Researcher: The target is an OsmC-like protein from Bacteroidota.

Target sequence: METFIETKYFGNNQSAIVSPLNTELLNADSEKFRPIDFLIGGYGSCMMNVMDKIAGESGFSLSEARTEISYEPLPDMSRLDQINITCYIYKEDYSDEQKQVLETAATKMCPVGNSLNPEIERTYHFIYGK

Starting minibinder: NKPDPNIPPDERARAAARAKALVRKHVPGVLEIESVILQREGEGRFRAYVVFYWDVDGKRERSHKIYYVRIN

Backbone model:
Amino acid sequence: METFIETKYFGNNQSAIVSPLNTELLNADSEKFRPIDFLIGGYGSCMMNVMDKIAGESGFSLSEARTEISYEPLPDMSRLDQINITCYIYKEDYSDEQKQVLETAATKMCPVGNSLNPEIERTYHFIYGK
Amino acid sequence: NKPDPNIPPDERARAAARAKALVRKHVPGVLEIESVILQREGEGRFRAYVVFYWDVDGKRERSHKIYYVRIN
């Protein structure tokens, strides 16, 4: 079965996204979301999903978590130059081994992150207990 | 976070220096950088696992940051 993501532009800065997993229109109006917001949101979501998946393979799980991600474009605005990721993880008492599993998954195994230009400099900061 | 043994010494020095500079820029109150563990990601690109101590309200705390950096 072929799958695709559909993005519709209706004019007047109005857009919507439809995926095969959700038939409801996702609002993508430019006054609500910059296109980069979807890229960055996908990065954070992919990262945490992969962290939880790899944790599960090691016999534990990722607690409630969230990311705050900032970025800086190149001066000519042609692409991102730097991405700065802070990942807040509610559970404080992971072992050092569990933290390394989570952080390796986040930084090495995220397909969205791995698909971005490898010249982009990245900073990851993991905060446990918040 | 195992180090890559085959990084040319010049590139190792430059990547480590870049990573240390980033920690000093980003971490207020950094006291000491304990280690920089490098893995090569491609030509001129490195993953740096940086362990450091910093001052948090007068208390010396150990922390880390992970950087993907370029040296070219």

Modeller: Every structure and binding effect here is computed, not measured.

Researcher: What does the first step, Y49I/I66K, do to the binder?

Modeller: It is predicted to be very harmful. Binder Ile66 rests against target Thr107 and Tyr124, while binder Tyr49 only grazes target Glu103. The variant cannot be placed reliably. Burying a lysine's charge may be costly, but the edits are not separated. The start remains the incumbent.

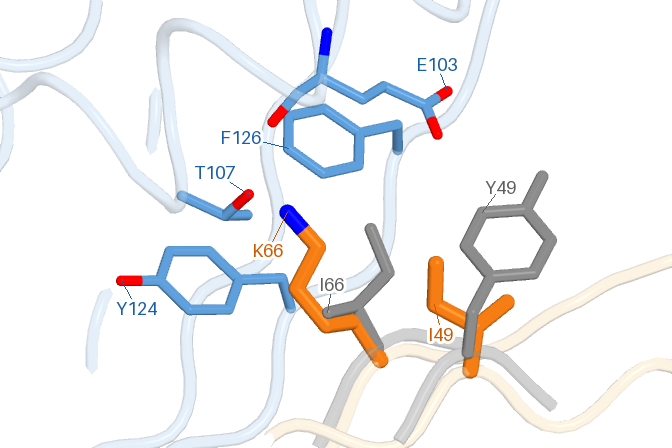
I66K/Y49I overlaid on the earlier pose, with old side chains gray, new ones orange, and target Glu103, Thr107, Tyr124 and Phe126 blue. Each close-up shows one of several predicted models, with close polar atoms joined by dashes; only those that persist from model to model count as bonds in the text.

Researcher: What about R45P/R70Y?

Modeller: Predicted binding is much weaker. Binder Arg45 forms a salt bridge with target Glu119, and binder Arg70 with target Asp81. Both positive charges facing this acidic patch go, and proline may also disturb the binder's second strand. No dependable arrangement emerges to check that.

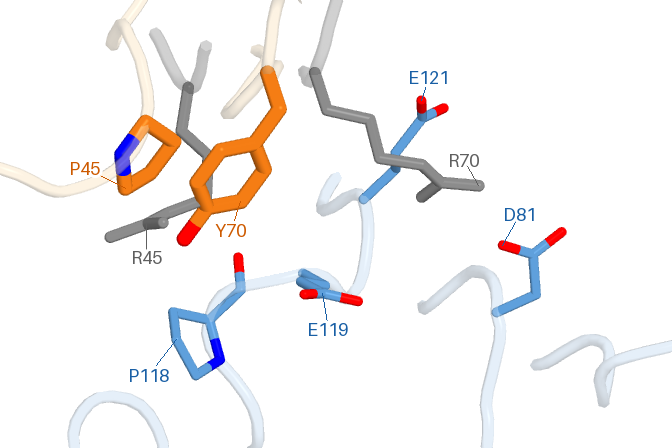
R45P/R70Y beside target Asp81, Pro118, Glu119 and Glu121.

Researcher: And R47E/R70Y?

Modeller: That is a predicted loss. Binder Arg47 hydrogen-bonds to target Thr107 but sits near the like charge of target Lys108. Glutamate might suit that lysine, while tyrosine at binder position 70 gives up a salt bridge. The new contacts are too uncertain to divide the blame.

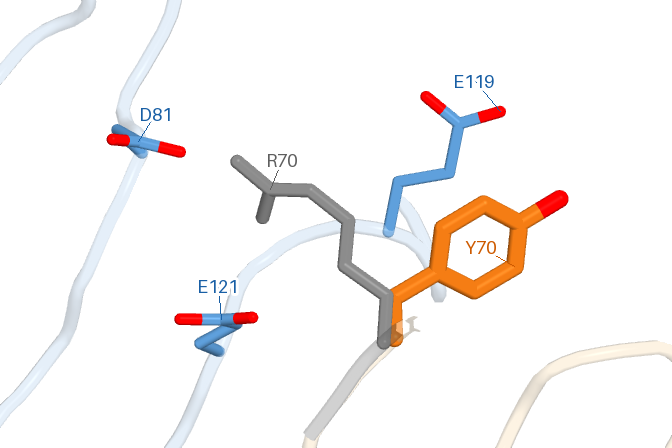
R70Y with target Asp81, Glu119 and Glu121.

Researcher: How does H64R/Y68E fare?

Modeller: The modelled interface deteriorates sharply, leaving no trustworthy placement. On the binder's third strand, His64 hydrogen-bonds to target Glu103, and binder Tyr68 lies against target Thr107, Arg122 and Tyr124. Glutamate probably cannot cover that surface as a ring does, though H64R may contribute.

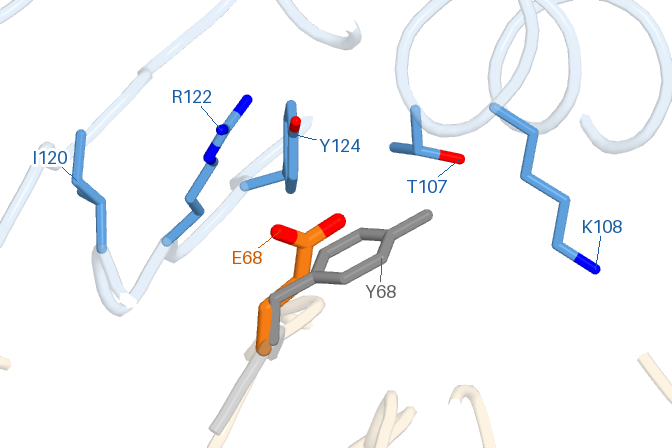
Y68E among target Thr107, Lys108, Ile120, Arg122 and Tyr124.

Researcher: What happens with I66V/R70E?

Modeller: It is expected to reduce affinity greatly. Valine offers less bulk to target Thr107 and Tyr124, and glutamate puts a negative charge where binder Arg70 pairs with target Asp81. Looser packing and repulsion are only inferences, since the variant's position is unresolved.

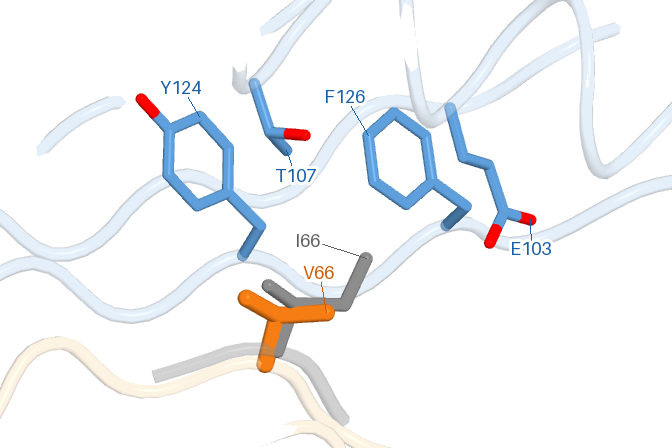
I66V overlaid on the earlier pose, near target Glu103, Thr107, Tyr124 and Phe126.

Researcher: And R45Y/R70N?

Modeller: A large predicted loss, again without a reliable complex. Both replacements can form hydrogen bonds, but neither can reproduce the arginines' salt bridges to target Glu119 and Asp81. Polarity alone seems insufficient for this patch.

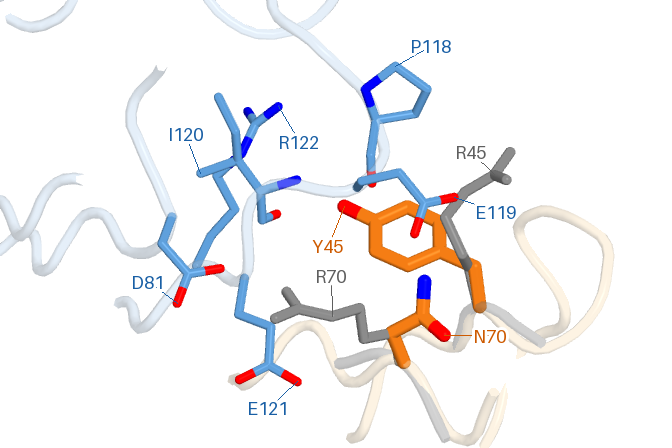
R45Y/R70N overlaid on the earlier pose, near target Asp81, Pro118, Glu119 and Glu121.

Researcher: What does E41Q/K65A/I66Y give?

Modeller: The modelled interface improves greatly, and this becomes the incumbent. Binder Tyr66 keeps isoleucine's contacts, including the backbone hydrogen bond to target Tyr124, while also reaching target Phe126 and hydrogen-bonding to target Glu103. A ring with a polar tip plausibly suits this partly aromatic, partly acidic site.

Binder Ala65 still touches target His125 but lacks lysine's hydrogen bond, and binder position 41 has no persistent contact either way. On the binder's first helix, Lys25 gains a salt bridge to target Glu72, and it and His26 bond to target Gln82. Binder Gln39 loses its bond to target Lys108. No edit can take sole credit.

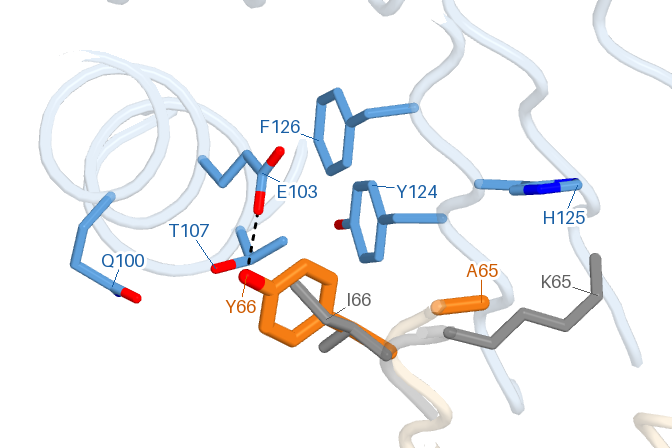
I66Y/K65A with target Glu103, Thr107, Tyr124, His125 and Phe126.

Researcher: From there, what about A65L/Y66I?

Modeller: Predicted binding is far weaker. Binder Leu65 touches target His125 as alanine does, but binder Ile66 loses the hydrogen bond and packing with target Glu103. The binder helix also loses its bonds to target Gln82 and Asn84. This supports a role for tyrosine, although leucine's bulk could matter too.

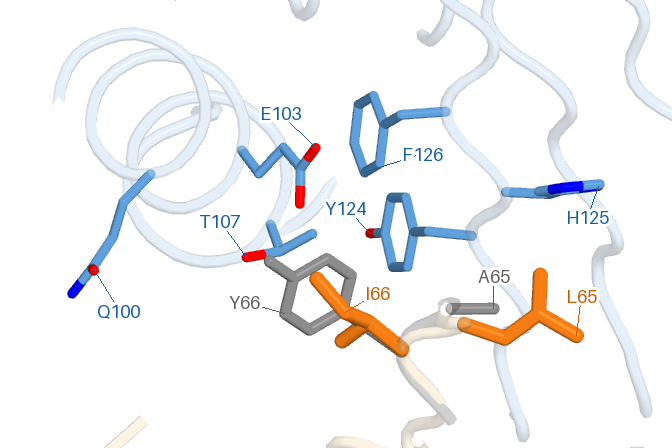
Y66I/A65L with target Glu103, Thr107, Tyr124, His125 and Phe126.

Researcher: How about H26N/Q39T?

Modeller: It is predicted to be harmless, with no gain, so the incumbent stays. Binder Asn26 keeps histidine's hydrogen bond to target Asn84 but not to Gln82, and binder Thr39 gives up a marginal contact with target Lys108. Bonds from binder Arg47 and Tyr68 to target Thr107 also go, apparently at little net cost.

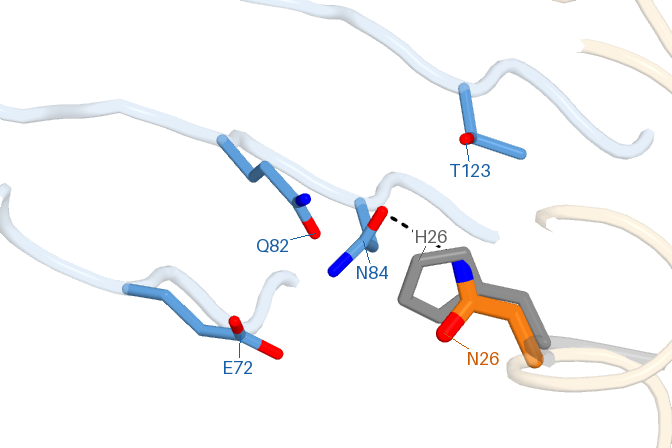
H26N near target Glu72, Gln82, Asn84 and Thr123.

Researcher: And V56E/Y66V/R70Y?

Modeller: This step is predicted to be very harmful, and the binder has no settled placement. Binder Val56 only brushes target Lys130, so the likelier causes are losing the ring beside target Tyr124 and Phe126 and the charge facing target Asp81.

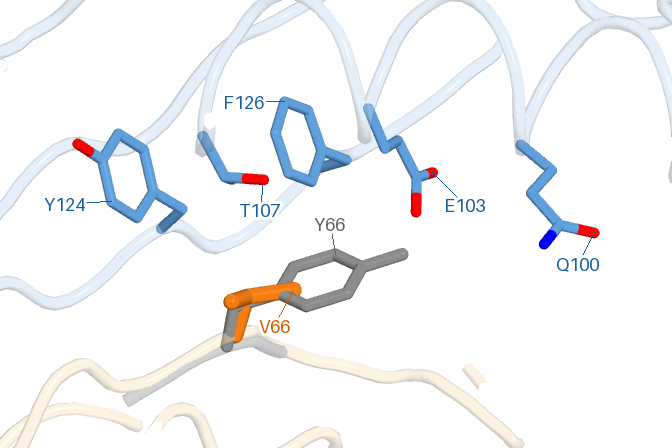
Y66V beside target Glu103, Thr107, Tyr124 and Phe126.

Researcher: What comes of F52H/Y66H?

Modeller: The modelled interface deteriorates badly. On the binder's second strand, His52 loses phenylalanine's contact with target His125. Binder Trp54 lets go of target Ile127, and binder Ser63 loses its bond to target His125. Binder His66 retains most of tyrosine's contacts, including the bond to target Glu103, so suspicion falls more on F52H.

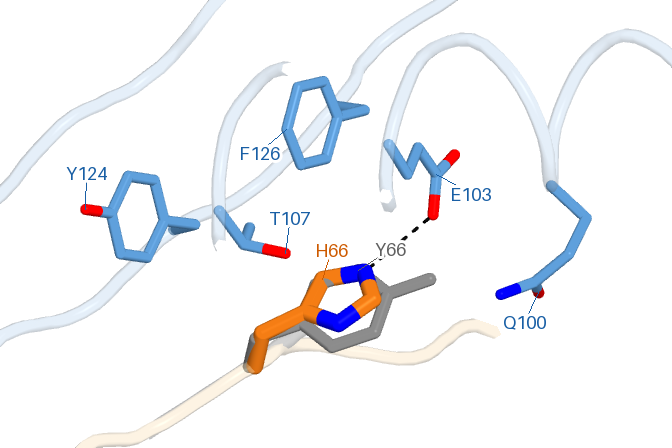
Y66H beside target Glu103, Thr107, Tyr124 and Phe126.

Researcher: What about K25T/R70G?

Modeller: It is expected to reduce affinity sharply. Binder Thr25 no longer reaches target Glu72 or Gln82. Binder Gly70 merely skims target Glu121, without arginine's links to target Asp81 and Glu119, and binder Arg45 loses its salt bridge too. Stripping charge pairs from separate regions probably adds up.

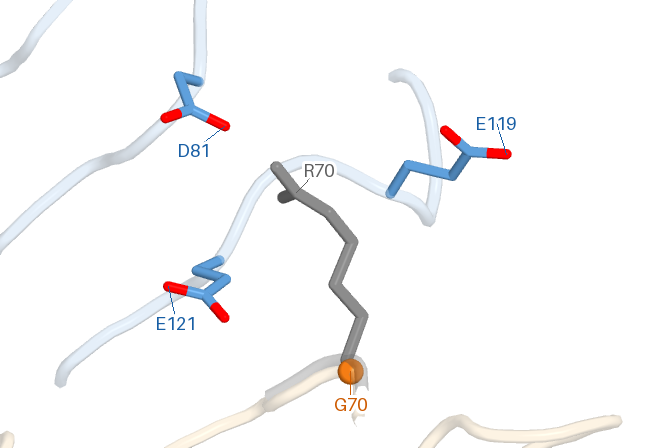
R70G with target Asp81, Glu119 and Glu121.

Researcher: How does R47E/Y67T do?

Modeller: Predicted binding is stronger, and both edits enter the incumbent. Binder Glu47 forms a salt bridge with target Lys108, replacing arginine's like-charge contact and its bond to target Thr107. Binder Thr67 touches target Thr123 as tyrosine does, and threonine generally suits strands. Binder Leu22 and Val27 now meet target Glu121 and His125 respectively, while some contacts from binder His26, His64 and Ala65 fade. Either edit could be responsible.

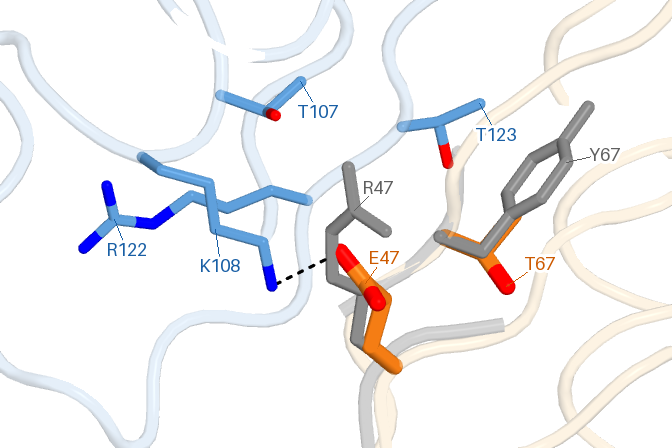
R47E/Y67T with target Thr107, Lys108, Arg122 and Thr123.

Researcher: And R18K/R45K/Y68Q?

Modeller: That step is predicted to be harmful. Binder Lys18 preserves the salt bridge to target Glu121, but binder Lys45 loses hold of target Pro118 and Glu119. Binder Gln68 keeps its backbone bond to target Arg122 yet no longer lies against target Tyr124. Arginine's reach, tyrosine's broad face or both may be missed.

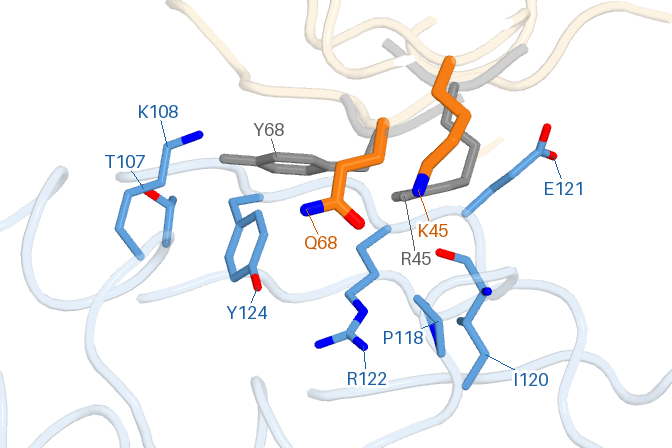
Y68Q/R45K near target Thr107, Pro118, Arg122 and Tyr124.

Researcher: What does H26N/Y66H do?

Modeller: Predicted binding is about the same, and the incumbent stays. Binder Asn26 hydrogen-bonds to target Thr123 instead of Gln82. Binder His66 still bonds to target Glu103 and contacts Thr107, Tyr124 and Phe126, so a smaller polar ring seems adequate. That again implicates F52H in the earlier pairing, though the background differs.

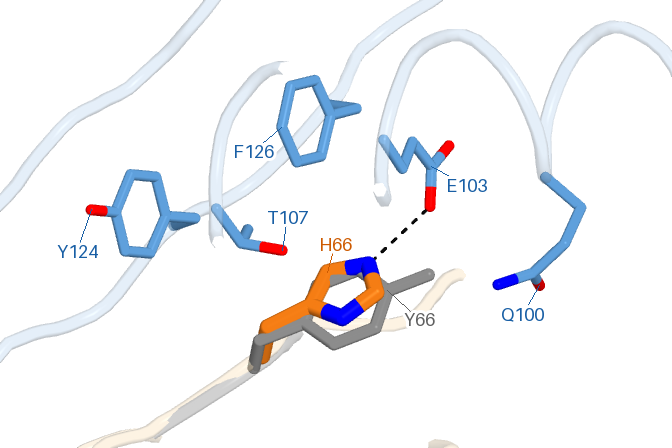
Y66H among target Gln100, Glu103, Thr107, Tyr124 and Phe126.

Researcher: And K25N/Y66H?

Modeller: It is predicted to be harmless, but is not carried forward. Binder His66 behaves as before. Binder Asn25 loses the salt bridge to target Glu72 and scarcely reaches target Gln82, while binder His26 shifts its bond to target Thr86. Binder Lys25 thus looks dispensable here, suggesting that R70G is the costlier part of K25T/R70G.

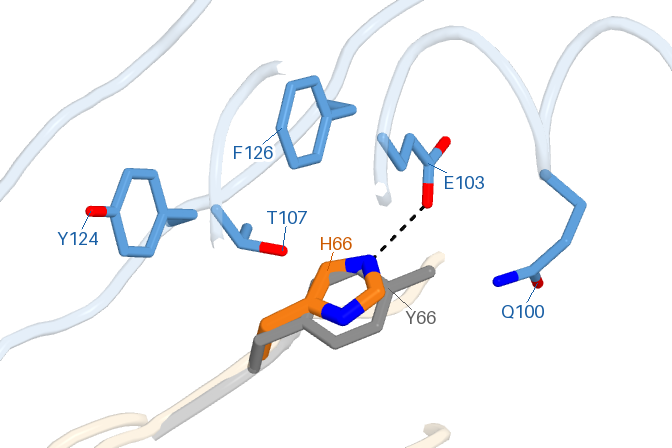
Y66H facing target Glu103, Thr107, Tyr124 and Phe126.

Researcher: How about S63R/Y66E?

Modeller: A large predicted loss. Binder Glu66 keeps the backbone bond to target Tyr124 and bonds to target Thr107, but forfeits the ring's packing and probably repels nearby target Glu103. Binder Arg63 loses serine's bond to target His125 and only grazes target Phe126 and Ile127. New polar contacts from binder Tyr68 and Arg70 do not appear to compensate.

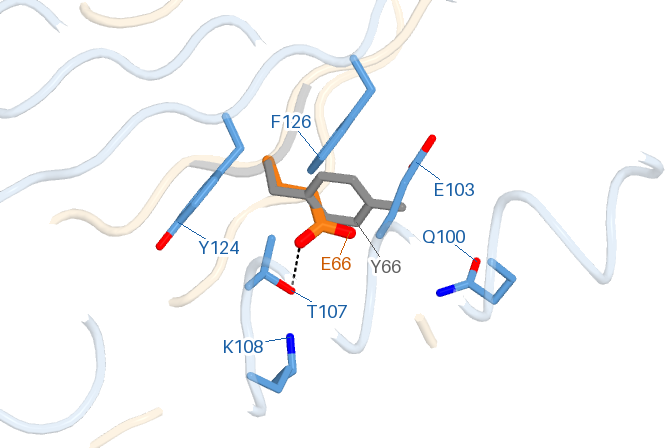
Y66E near target Glu103, Thr107, Lys108, Tyr124 and Phe126.

Researcher: What happens with Q41E/E47R?

Modeller: It is expected to enhance affinity and becomes the incumbent. Both edits restore starting residues. Binder Glu41 loses glutamine's faint touch on target Lys108. Binder Arg47 trades its salt bridge with that lysine for like-charge packing and a bond to target Thr107. Binder Tyr68 regains its bond to that threonine's backbone, and binder His26 meets target Thr123. The contacts do not clearly explain the gain: opposite swaps at position 47 both accompany improvements, each with a partner edit.

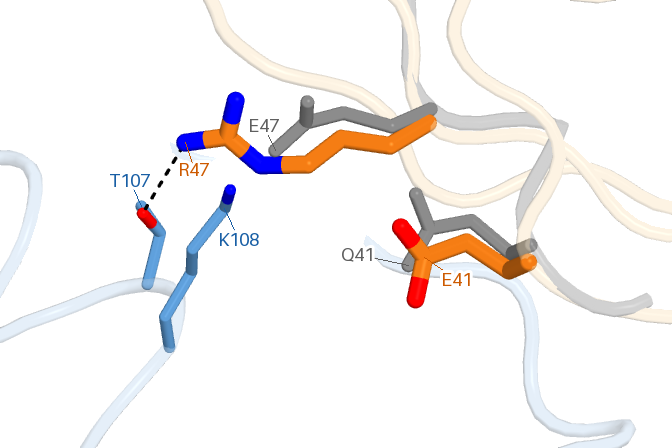
E47R/Q41E with target Thr107 and Lys108.

Researcher: Which design is best overall?

Modeller: This incumbent, which carries K65A/I66Y/Y67T. Its predicted binding is far stronger than the start's, and its interface is modelled with confidence.

Final sequence: NKPDPNIPPDERARAAARAKALVRKHVPGVLEIESVILQREGEGRFRAYVVFYWDVDGKRERSHAYTYVRIN

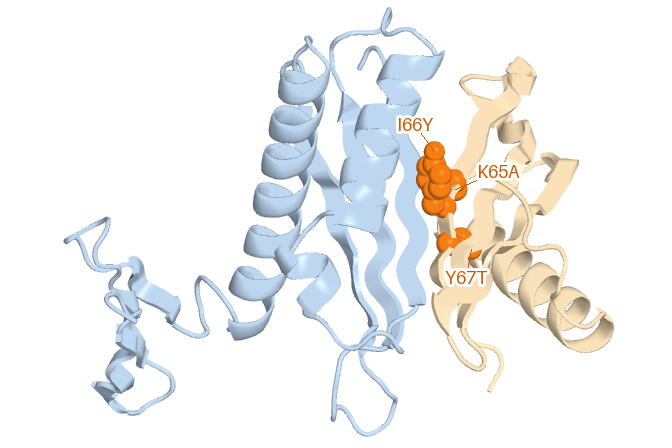
The whole final complex, with the target pale blue, the binder pale orange and side chains differing from the start as orange spheres.

Researcher: What does this target want from a binder?

Modeller: The predictions favor a binder strand whose positions 66 and 68 pair backbone to backbone with target Tyr124 and Arg122. At binder position 66, they favor a ring that can hydrogen-bond to target Glu103: tyrosine, or histidine in some backgrounds. They also favor tyrosine at 68, and arginines at 70 and 45 facing the target's acidic patch around Asp81 and Glu119.

Binder Phe52, Trp54 and Ser63 appear worth keeping around target His125 and Ile127, and small residues fit at binder positions 65 and 67. Binder positions 25, 26 and 39 look more tolerant, and 47 accommodates either charge.

The predictions disfavor combinations that put a charged or aliphatic residue at binder position 66, remove the ring at 68, or replace Arg70, Arg45 or Phe52. Because every step combines edits, each of these preferences remains an inference.